# Reshaping a minibinder against a DUF5655 domain-containing protein

Our target was a DUF5655 domain-containing protein from Alphaproteobacteria.

Target sequence: MWHSCGVYTIDDLVRKCGANVREAFAALSEAVMAAAADAVVVPQKTRAVFQIRTRFISVYPRKDHLLVGFILPERASNPRFVKIEGPITNVFIHYVRIAKASDVDRDAKAWIKASLPYGRQARLRPNG

Starting binder sequence: MEELIKELDEILKEPDRGEEMKEKLEAVINKIVAAIESEKEREELMRKFSKKSEDAEDMFVAGVYDITRIFVAQ

The predicted pose of the binder on its target:
């Protein structure tokens, strides 16, 4: 099987990030794998993605934070959401800045869990 | 199929990302999914949209291709 992202590495993506941001990435990855043991992280040119069958979390590294997109079925309300993109019905990408490991908290873990169905893609809503 | 994918690409070039674009996106994505005729075609489309997402000019465009890939994979 061919993988188009074979030349990209996580190390390259976070090379210019501060130490706190790199620790935040490790904490985020640990939380995702704890929620779904079959999830993998895939480095791309400008971002990392977490996926199972499909991608359900995107991570855009910046110098002083990660900009993390969680796919949720509704627009949620939380002061940490810096942007919400809803290009189609029932699919809303919520972006959060995660700058340190402690930012991967109870709320972040809840967002990870809520996004898992988009990685599994079996059904986007119960009963069709 | 190539015409539907071109339609999706052209919609994403429009400057206004409001409700009208969202309606167009939903319509064309539904048409793409409905037009899939085989598992081989589904796998090819998943790879195509993965590449488009990776190459996208901004997070919104990348997100639309990621979502399209999710719907194609169903």
């Amino acid at each position: 099987m061919w993988h188009s992202c074979g030349v990209y590495t996580i190390d390259d993506l976070v090379r210019k990030c501060g130490a706190n941001v790199r620790e935040a990435f490790a904490a985020l990855s640990e939380a995702v794998m704890a929620a779904a043991a079959d999830a993998v992280v895939v480095p791309q040119k400008t971002r990392a993605v977490f996926q199972i069958r499909t991608r359900f979390i995107s991570v855009y590294p910046r110098k002083d934070h990660l900009l993390v997109g969680f796919i949720l079925p509704e627009r949620a309300s939380n002061p940490r959401f810096v942007k919400i993109e809803g290009p189609i019905t029932n699919v809303f990408i919520h972006y959060v800045r995660i700058a340190k490991a402690s930012d991967v908290d109870r709320d972040a873990k809840a967002w990870i869990k809520a996004s898992l169905p988009y990685g599994r893609q079996a059904r986007l809503r119960p009963n069709g | 199929m190539e015409e539907l994918i071109k339609e999706l690409d052209e919609i994403l070039k429009e400057p206004d990302r409001g409700e009208e674009m969202k309606e167009k996106l939903e319509a064309v994505i539904n048409k793409i999914v409905a037009a899939i005729e085989s598992e081989k075609e589904r796998e090819e489309l998943m790879r195509k949209f993965s590449k488009k997402s990776e190459d996208a000019e901004d997070m919104f465009v990348a997100g639309v291709y990621d979502i399209t890939r999710i719907f194609v994979a169903q």

Every structure here was computed, as was every verdict on whether a change strengthened, weakened or preserved binding; nothing was measured.

## 1. Glu54→Phe and Arg69→His

We began with Glu54→Phe and Arg69→His, and the resulting complex was predicted to hold together far less tightly than our first incumbent, the starting design. In the binder's third helix, Glu54 had rested against the target's Gln44; in its fourth, Arg69 had sat near the like-charged target Arg55. Easing that repulsion might sound attractive, but the variant could not be placed reliably on the target, and we could not tell which substitution was responsible.

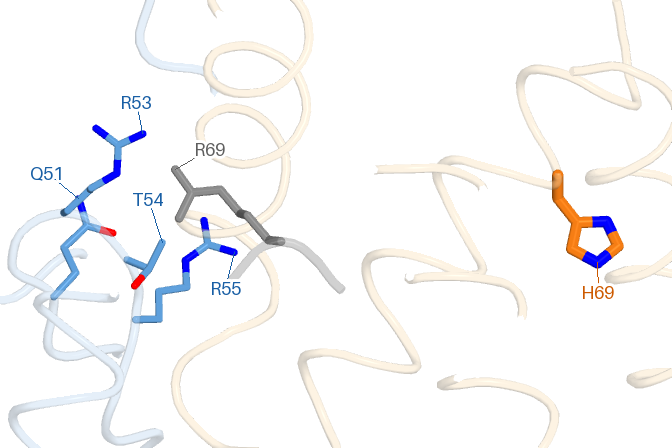
Arg69→His, overlaid on the earlier pose near target Gln51, Arg53, Thr54 and Arg55, with the old side chain gray, the new one orange and target residues blue. The close-ups each come from a single predicted structure, whose polar contacts are dashed; only those that persist from model to model count as bonds in the text.

## 2. Ile29→Met, Glu54→His and Ala62→Tyr

Against the incumbent, Ile29→Met, Glu54→His and Ala62→Tyr together lost heavily on predicted binding. Ile29, in the binder's second helix, had only grazed the target's Ile88, while Ala62, in the fourth, had brushed the target's Arg47 and Tyr60. A tyrosine may have needed more room than the alanine left. But Glu54, beside target Gln44, had changed too, and no trustworthy pose emerged to settle the matter.

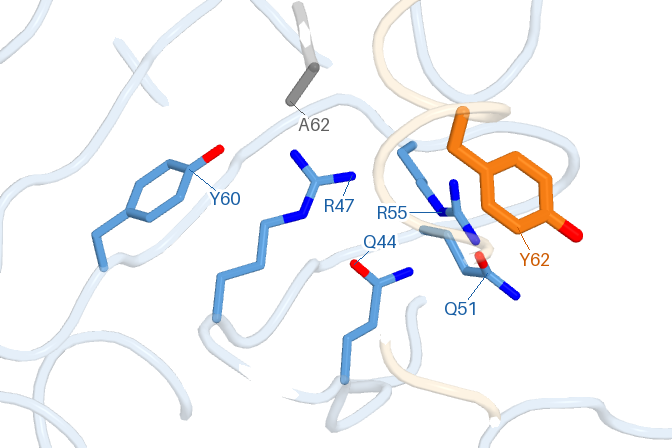
Ala62→Tyr, overlaid on the earlier pose near target Gln44, Arg47, Arg55 and Tyr60.

## 3. Phe71→Met

With Phe71→Met, predicted binding improved. Near the end of the binder's fourth helix, phenylalanine had packed against the target's Ile88, Val91 and Leu124. Methionine kept Ile88 and Val91 and let go of Leu124.

Notice that the whole binder shifted. Its Leu25 reached target Pro87, its Arg69 hydrogen-bonded to target Thr54, and its Ile70 traded Thr54 for target Ile71. Meanwhile, binder Glu26 lost its hydrogen bond to target Thr89, and binder Val64 left Pro87. Perhaps a flexible hydrophobic chain let the helices settle better than a rigid ring did. This design became the incumbent.

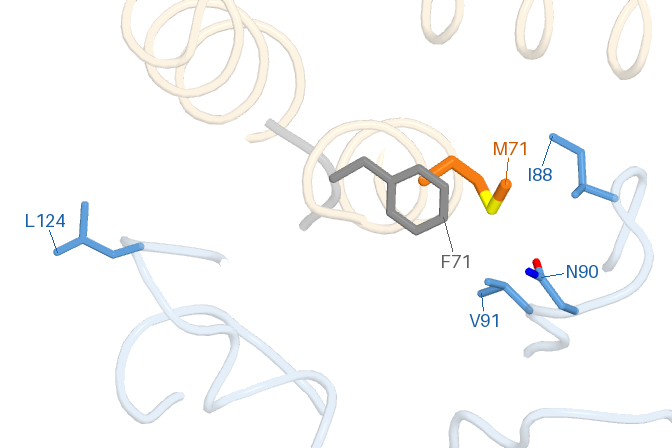
Phe71→Met beside target Ile88, Asn90, Val91 and Leu124.

## 4. Glu26→Asp

The Glu26→Asp variant's computed affinity sank below the incumbent's. This substitution in the binder's second helix kept the negative charge and shortened the side chain by one carbon. Both acids packed against the target's Ile88, so the contacts offered no clear explanation. We kept glutamate.

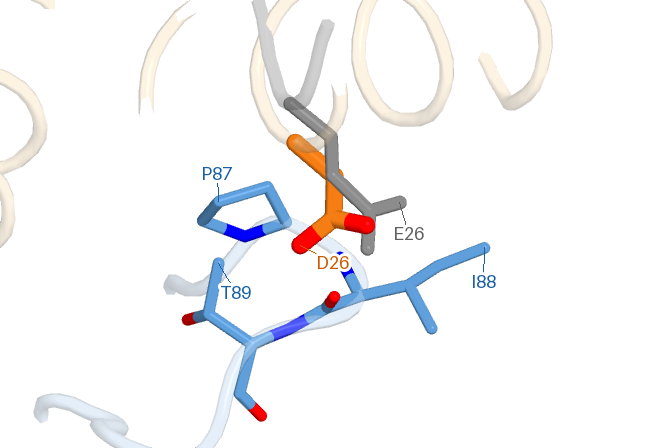
Glu26→Asp beside target Pro87, Ile88 and Thr89.

## 5. Ile29→Met

The complex between the target and the Ile29→Met variant was predicted to be much weaker than the incumbent's. Methionine lay against target Ile88, just as isoleucine had, but the binder moved. Its Glu26 recovered the hydrogen bond to target Thr89, and its Met46 met target Arg53. In exchange, binder Arg69 lost its hydrogen bond to target Thr54, and binder Ile70 left the target's Ile71 and Val91. In this setting, the new seating was apparently a poor trade.

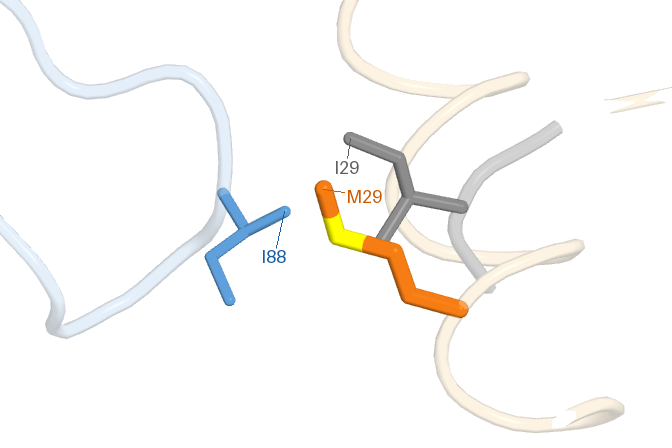
Ile29→Met beside target Ile88.

## 6. Glu54→Arg

Against the incumbent, Glu54→Arg was expected to lose on binding. The binder residue still packed against target Gln44, but its charge was reversed. With the target's Arg47 and Arg55 in the neighborhood, an acid plausibly suited this spot better. That reading also fitted the earlier phenylalanine and histidine designs, which had both removed the negative charge, though alongside other substitutions.

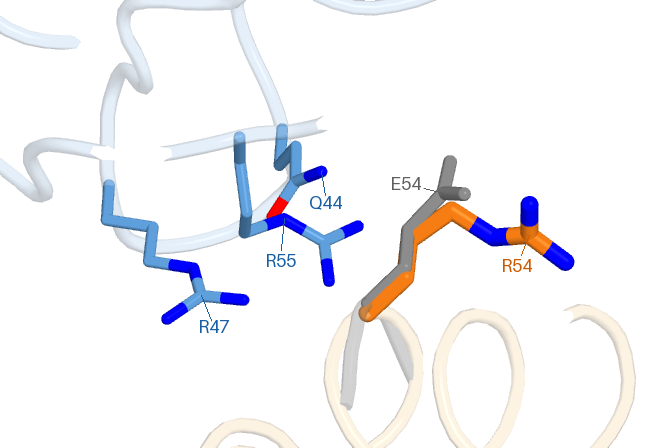
Glu54→Arg with target Gln44, Arg47 and Arg55.

## 7. Phe60→Leu

With Phe60→Leu, modelled binding weakened. Both side chains reached from the binder's fourth helix to Glu85, on a target strand. The partner stayed the same, so we could only infer a reason: a broad aromatic ring may have covered the glutamate's carbon chain better than leucine could.

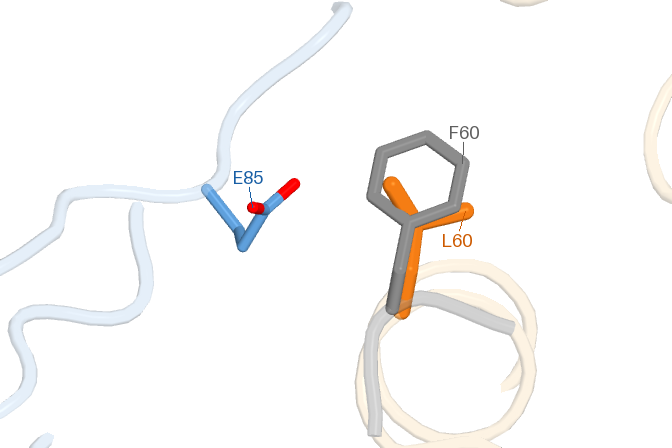
Phe60→Leu beside target Glu85.

## 8. Gln74→Asn

The Gln74→Asn variant's predicted affinity fell below that of the incumbent. Glutamine, the binder's last residue, had hydrogen-bonded to target Asn90. With the shorter asparagine, that link gave way to a backbone hydrogen bond with target Arg123, and binder Ile70 came off target Ile71. The chemistry was the same amide, so reach may have been what mattered.

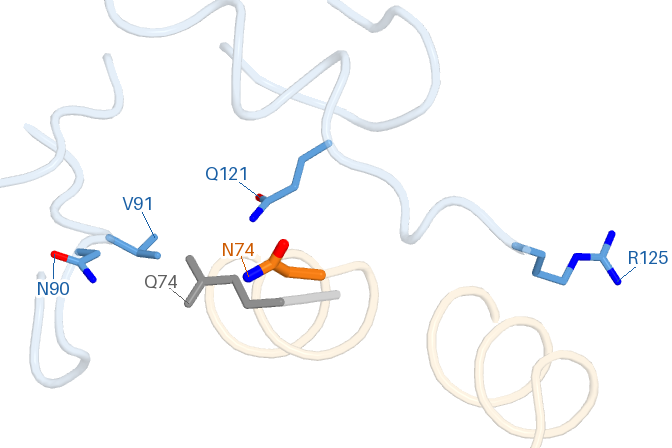
Gln74→Asn with target Asn90, Val91, Gln121 and Arg125.

## 9. Glu26→Asp, Ala34→Ser and Phe60→Tyr

The variant carrying Glu26→Asp, Ala34→Ser and Phe60→Tyr was predicted to bind about as tightly as the incumbent. On the binder, Asp26 stayed against target Ile88, Tyr60 stayed against target Glu85, and position 34 had no lasting target contact either way. Binder Asp66 gained packing against target Arg55. Remember that Asp26 alone had been unfavorable; something here seemed to offset it. A tie, however, left the incumbent in place.

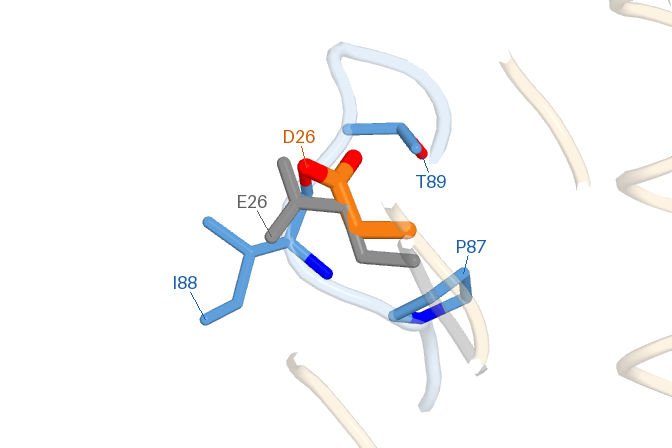
Glu26→Asp with target Pro87, Ile88 and Thr89.

## 10. Asn30→Tyr

Against the incumbent, Asn30→Tyr came out behind on computed binding. From the binder's second helix, asparagine had only skimmed target Ile88, and the much larger tyrosine merely skimmed Ile88 and Thr89. Elsewhere, binder Arg69 lost its hydrogen bond to target Thr54, and binder Ile70 parted from target Ile71 and Val91. The extra bulk seemed to disturb the fourth helix without earning firm packing of its own.

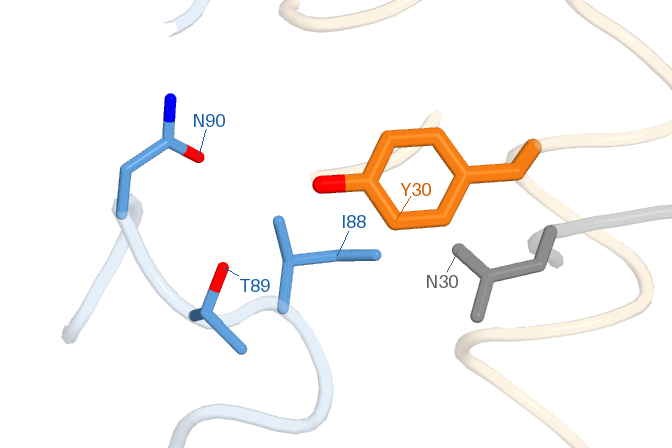
Asn30→Tyr near target Ile88, Thr89 and Asn90.

## 11. Glu26→Phe and Met59→Leu

With Glu26→Phe and Met59→Leu, predicted binding weakened sharply, and the binder's placement became uncertain. Glu26 had lain against target Ile88, while Met59, in the fourth helix, had nestled among the target's Tyr60, Leu67 and Tyr95. Leucine is hydrophobic too, but it is branched and shorter, and may have fitted that patch poorly. The new ring at binder position 26 was an equally plausible cause.

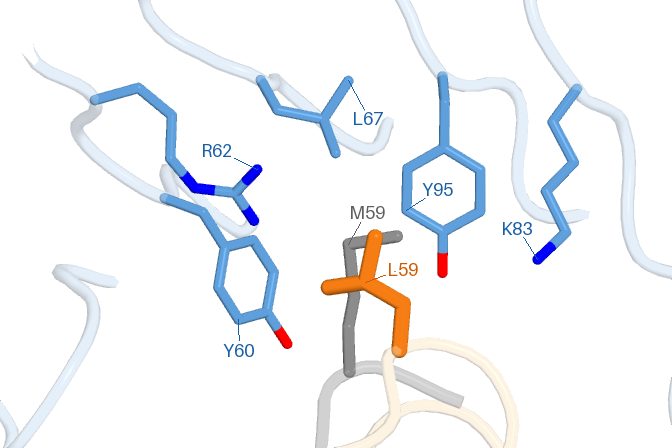
Met59→Leu with target Tyr60, Arg62, Leu67 and Tyr95.

## 12. Leu25→Ile and Met59→His

The expected affinity of the variant with Leu25→Ile and Met59→His dropped far below the incumbent's. Again we had no dependable pose. Binder Leu25 had packed against target Pro87, and isoleucine moved its branch closer to the helix backbone. Histidine offered a polar ring to the target's Tyr60, Leu67 and Tyr95. Either could have spoiled the fit, though our suspicion of changes to Met59 grew.

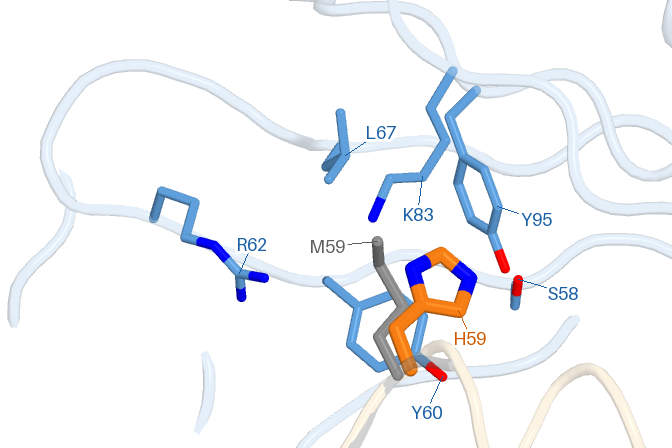
Met59→His, overlaid on the earlier pose near target Tyr60, Arg62, Leu67 and Tyr95.

## 13. Glu26→Tyr and Ala56→Asp

The complex formed by the Glu26→Tyr, Ala56→Asp variant was computed to be far weaker than the incumbent's. Binder Tyr26 still packed against target Ile88, and position 56, in the loop before the binder's fourth helix, made no persistent target contact before or after. The contacts did not explain the drop, although it echoed the earlier design with an aromatic residue at position 26.

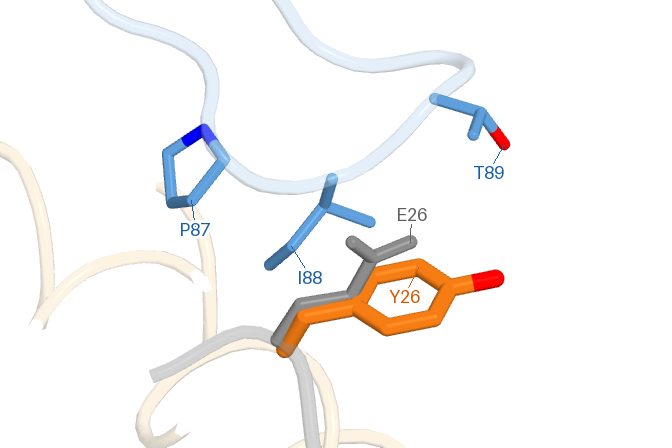
Glu26→Tyr beside target Pro87, Ile88 and Thr89.

## 14. Lys22→Ile and Ala73→Glu

Against the incumbent, Lys22→Ile with Ala73→Glu lost by a wide predicted margin. Binder position 22, in the second helix, still touched target Pro87, and position 73, at the end of the fourth, still touched target Gln121. Together the substitutions removed a positive charge and added a negative one, which may have mattered, but the unchanged partners gave us no answer.

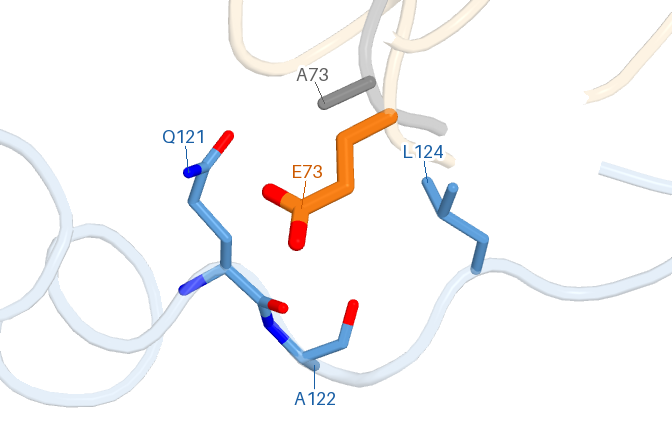
Ala73→Glu near target Gln121, Ala122 and Leu124.

## 15. Glu26→Asp, Ile29→Met and Arg69→Ala

With Glu26→Asp, Ile29→Met and Arg69→Ala, modelled binding improved. The binder shifted, and its Asp26 now packed against target Ile88 and Thr89, hydrogen-bonding to the threonine, backbone included. Met29 stayed on Ile88. Ala69 only grazed target Thr54, giving up arginine's packing and its hydrogen bonds to Thr54 and the Arg55 backbone, but also escaping the like charge of target Arg55.

Elsewhere, binder Lys22 reached Ile88, while binder Glu43 formed a salt bridge with target Arg53 and binder Met46 packed against it. Binder Ile70 left target Ile71 and Val91, and binder Met71 left Ile88.

Now recall that Asp26 and Met29 had each hurt the prediction alone. Removing the arginine may have allowed a pose that suited them, but Ala69 was never tried by itself, so the credit belonged to the combination. We carried all three forward in the new incumbent.

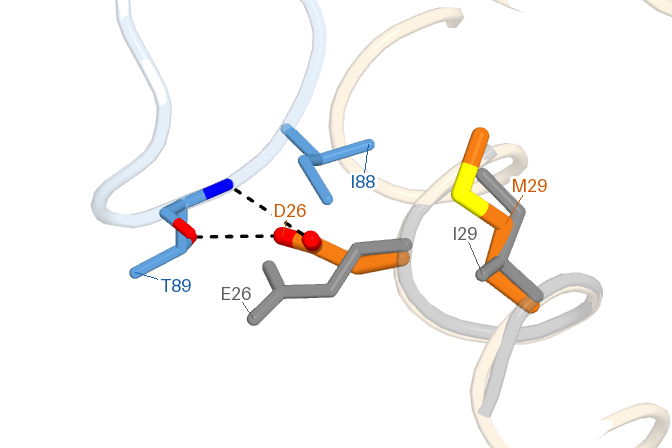
Glu26→Asp and Ile29→Met beside target Ile88 and Thr89, with the old binder overlaid on the new pose.

## 16. Lys22→His

The Lys22→His variant's affinity was predicted to sink below the incumbent's. Lysine had lain along target Ile88 and Thr89, whereas histidine sat on Pro87. Binder Asp26 lost its packing and hydrogen bonds with Thr89, and renewed contacts from binder Ile70 to target Ile71 and from binder Met71 to Ile88 did not compensate. The long, charged lysine may have helped hold the second helix against this target loop.

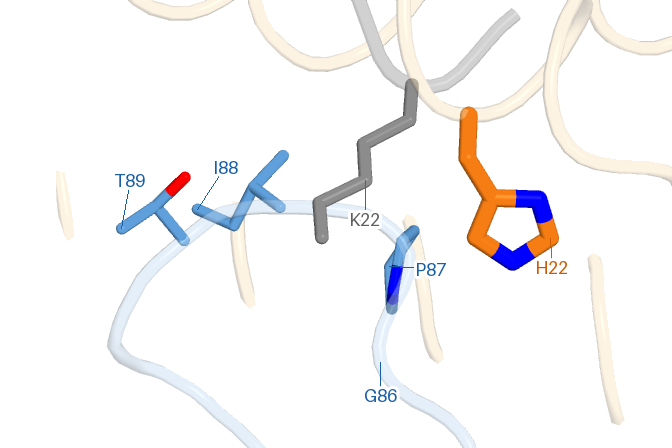
Lys22→His beside target Gly86, Pro87, Ile88 and Thr89.

## 17. Lys22→Leu, Phe60→Tyr and Ile70→Met

The variant with Lys22→Leu, Phe60→Tyr and Ile70→Met was predicted to bind much less tightly than the incumbent. Binder Tyr60 added target Glu85 to its Pro87 contact, and binder Met70 kept target Tyr118 while swapping Thr54 for Leu124. Leu22, like histidine before it, left target Ile88 and Thr89 for Pro87. Binder Leu25 came off Pro87, and binder Asp26 lost its Ile88 packing and a hydrogen bond to Thr89. That pattern pointed toward the missing lysine, without ruling out the other substitutions.

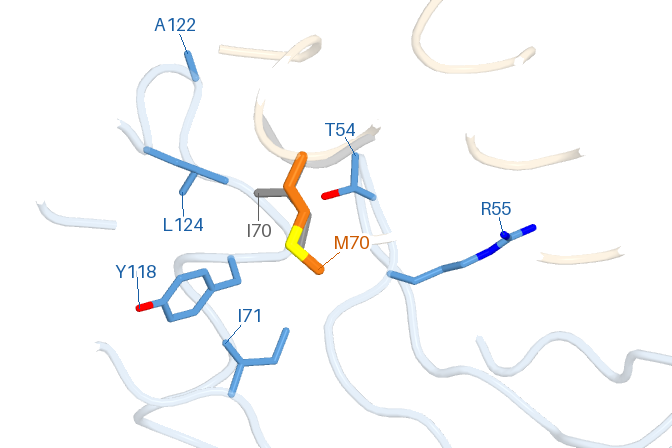
Ile70→Met with target Thr54, Ile71, Tyr118 and Leu124.

## 18. Met46→Ile and Phe60→Tyr

Against the incumbent, Met46→Ile with Phe60→Tyr won on predicted binding. In the binder's third helix, methionine had packed against target Arg53 and Thr54, which isoleucine only brushed. Binder Tyr60 spanned target Glu85 and Pro87, where phenylalanine had touched just the proline. A ring with a polar tip may have suited that partly charged surface, though we could not separate the two substitutions.

Binder Lys22 gained Pro87, and binder Met71 regained target Ile88. On the other side of the ledger, binder Arg42 approached the like-charged Arg53, binder Ile70 left Thr54, and binder Gln74 left target Arg123. This design became the incumbent.

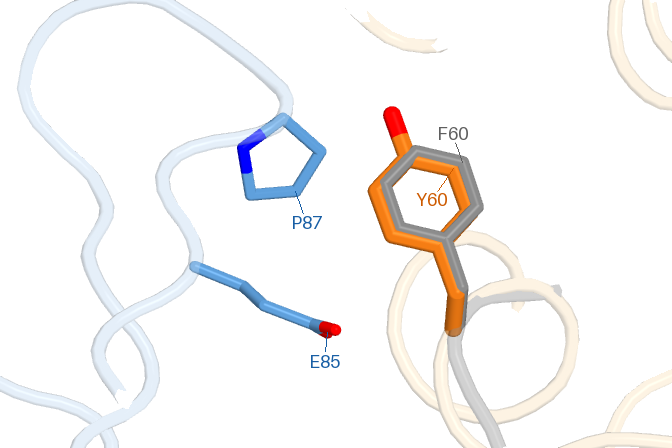
Phe60→Tyr beside target Glu85 and Pro87.

## 19. Glu39→Arg, Glu43→Asp and Met59→Tyr

With Glu39→Arg, Glu43→Asp and Met59→Tyr, computed binding weakened. Binder Glu39 had lightly touched target Arg53, and arginine made no lasting contact. Binder Asp43 preserved the salt bridge to Arg53, and binder Tyr59 kept methionine's target partners, Tyr60, Leu67 and Tyr95. However, binder Ala73 lost its packing and backbone hydrogen bond with Arg53, and binder Arg42 moved away from it. A less acidic third helix may have held that arginine less well, or the bulkier Tyr59 may have contributed.

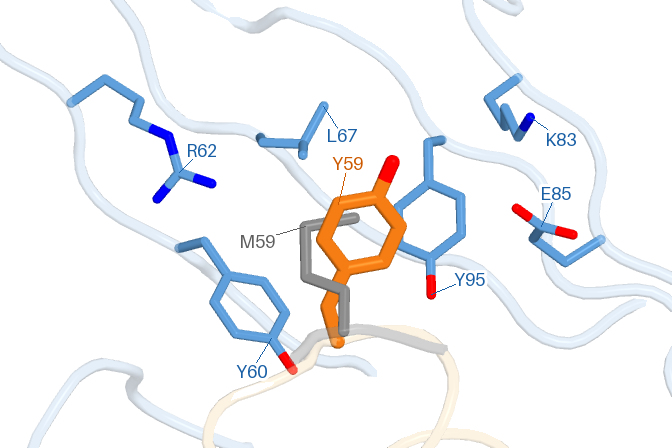
Met59→Tyr with target Tyr60, Arg62, Leu67 and Tyr95.

## What this target wanted from a binder

The best design overall was design 18, predicted to bind far better than the start, with a confidently modelled interface. It carried Glu26→Asp, Ile29→Met, Met46→Ile, Phe60→Tyr, Arg69→Ala and Phe71→Met.

Final binder sequence: MEELIKELDEILKEPDRGEEMKEKLDAVMNKIVAAIESEKEREELIRKFSKKSEDAEDMYVAGVYDITAIMVAQ

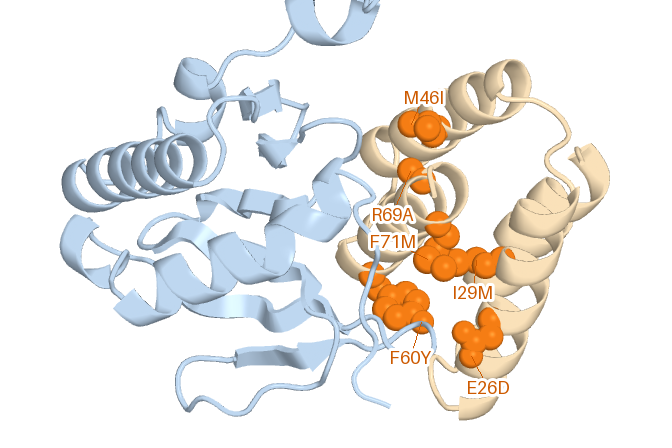
The whole final complex, with the target pale blue, the binder pale orange and side chains that differ from the start as orange spheres.

So what did the predictions favor? First, they favored hydrophobic cover for the target loop around Pro87 and Ile88, supplied by binder Leu25, Met29, Val64, Ile67 and a flexible Met71. Beside these, they favored a long Lys22, a short, acidic Asp26 hydrogen-bonded to target Thr89, and an aromatic ring at binder position 60, over target Glu85 and Pro87. Further along, binder Met59 sat among target Tyr60, Leu67 and Tyr95, and binder Ile70 rested on target Tyr118.

Second, the favored design met the target's arginines with acids: binder Glu43 paired with Arg53, and binder Asp66 with Arg47 and Arg55. It kept binder Glu54 beside target Gln44 and had a small, neutral residue at binder position 69. Asp66, Val64 and Ile67 were never varied, so their importance rested on contacts alone.

Finally, the predictions argued against replacing binder Lys22 or Glu54, putting leucine at 60 or tyrosine at 30, and shortening Gln74. Designs that replaced Met59 or put an aromatic ring at 26 also fared worse, though always with other substitutions present. And they favored Asp26 and Met29 only as a package with Ala69, a reminder to judge each side chain in the company it will keep.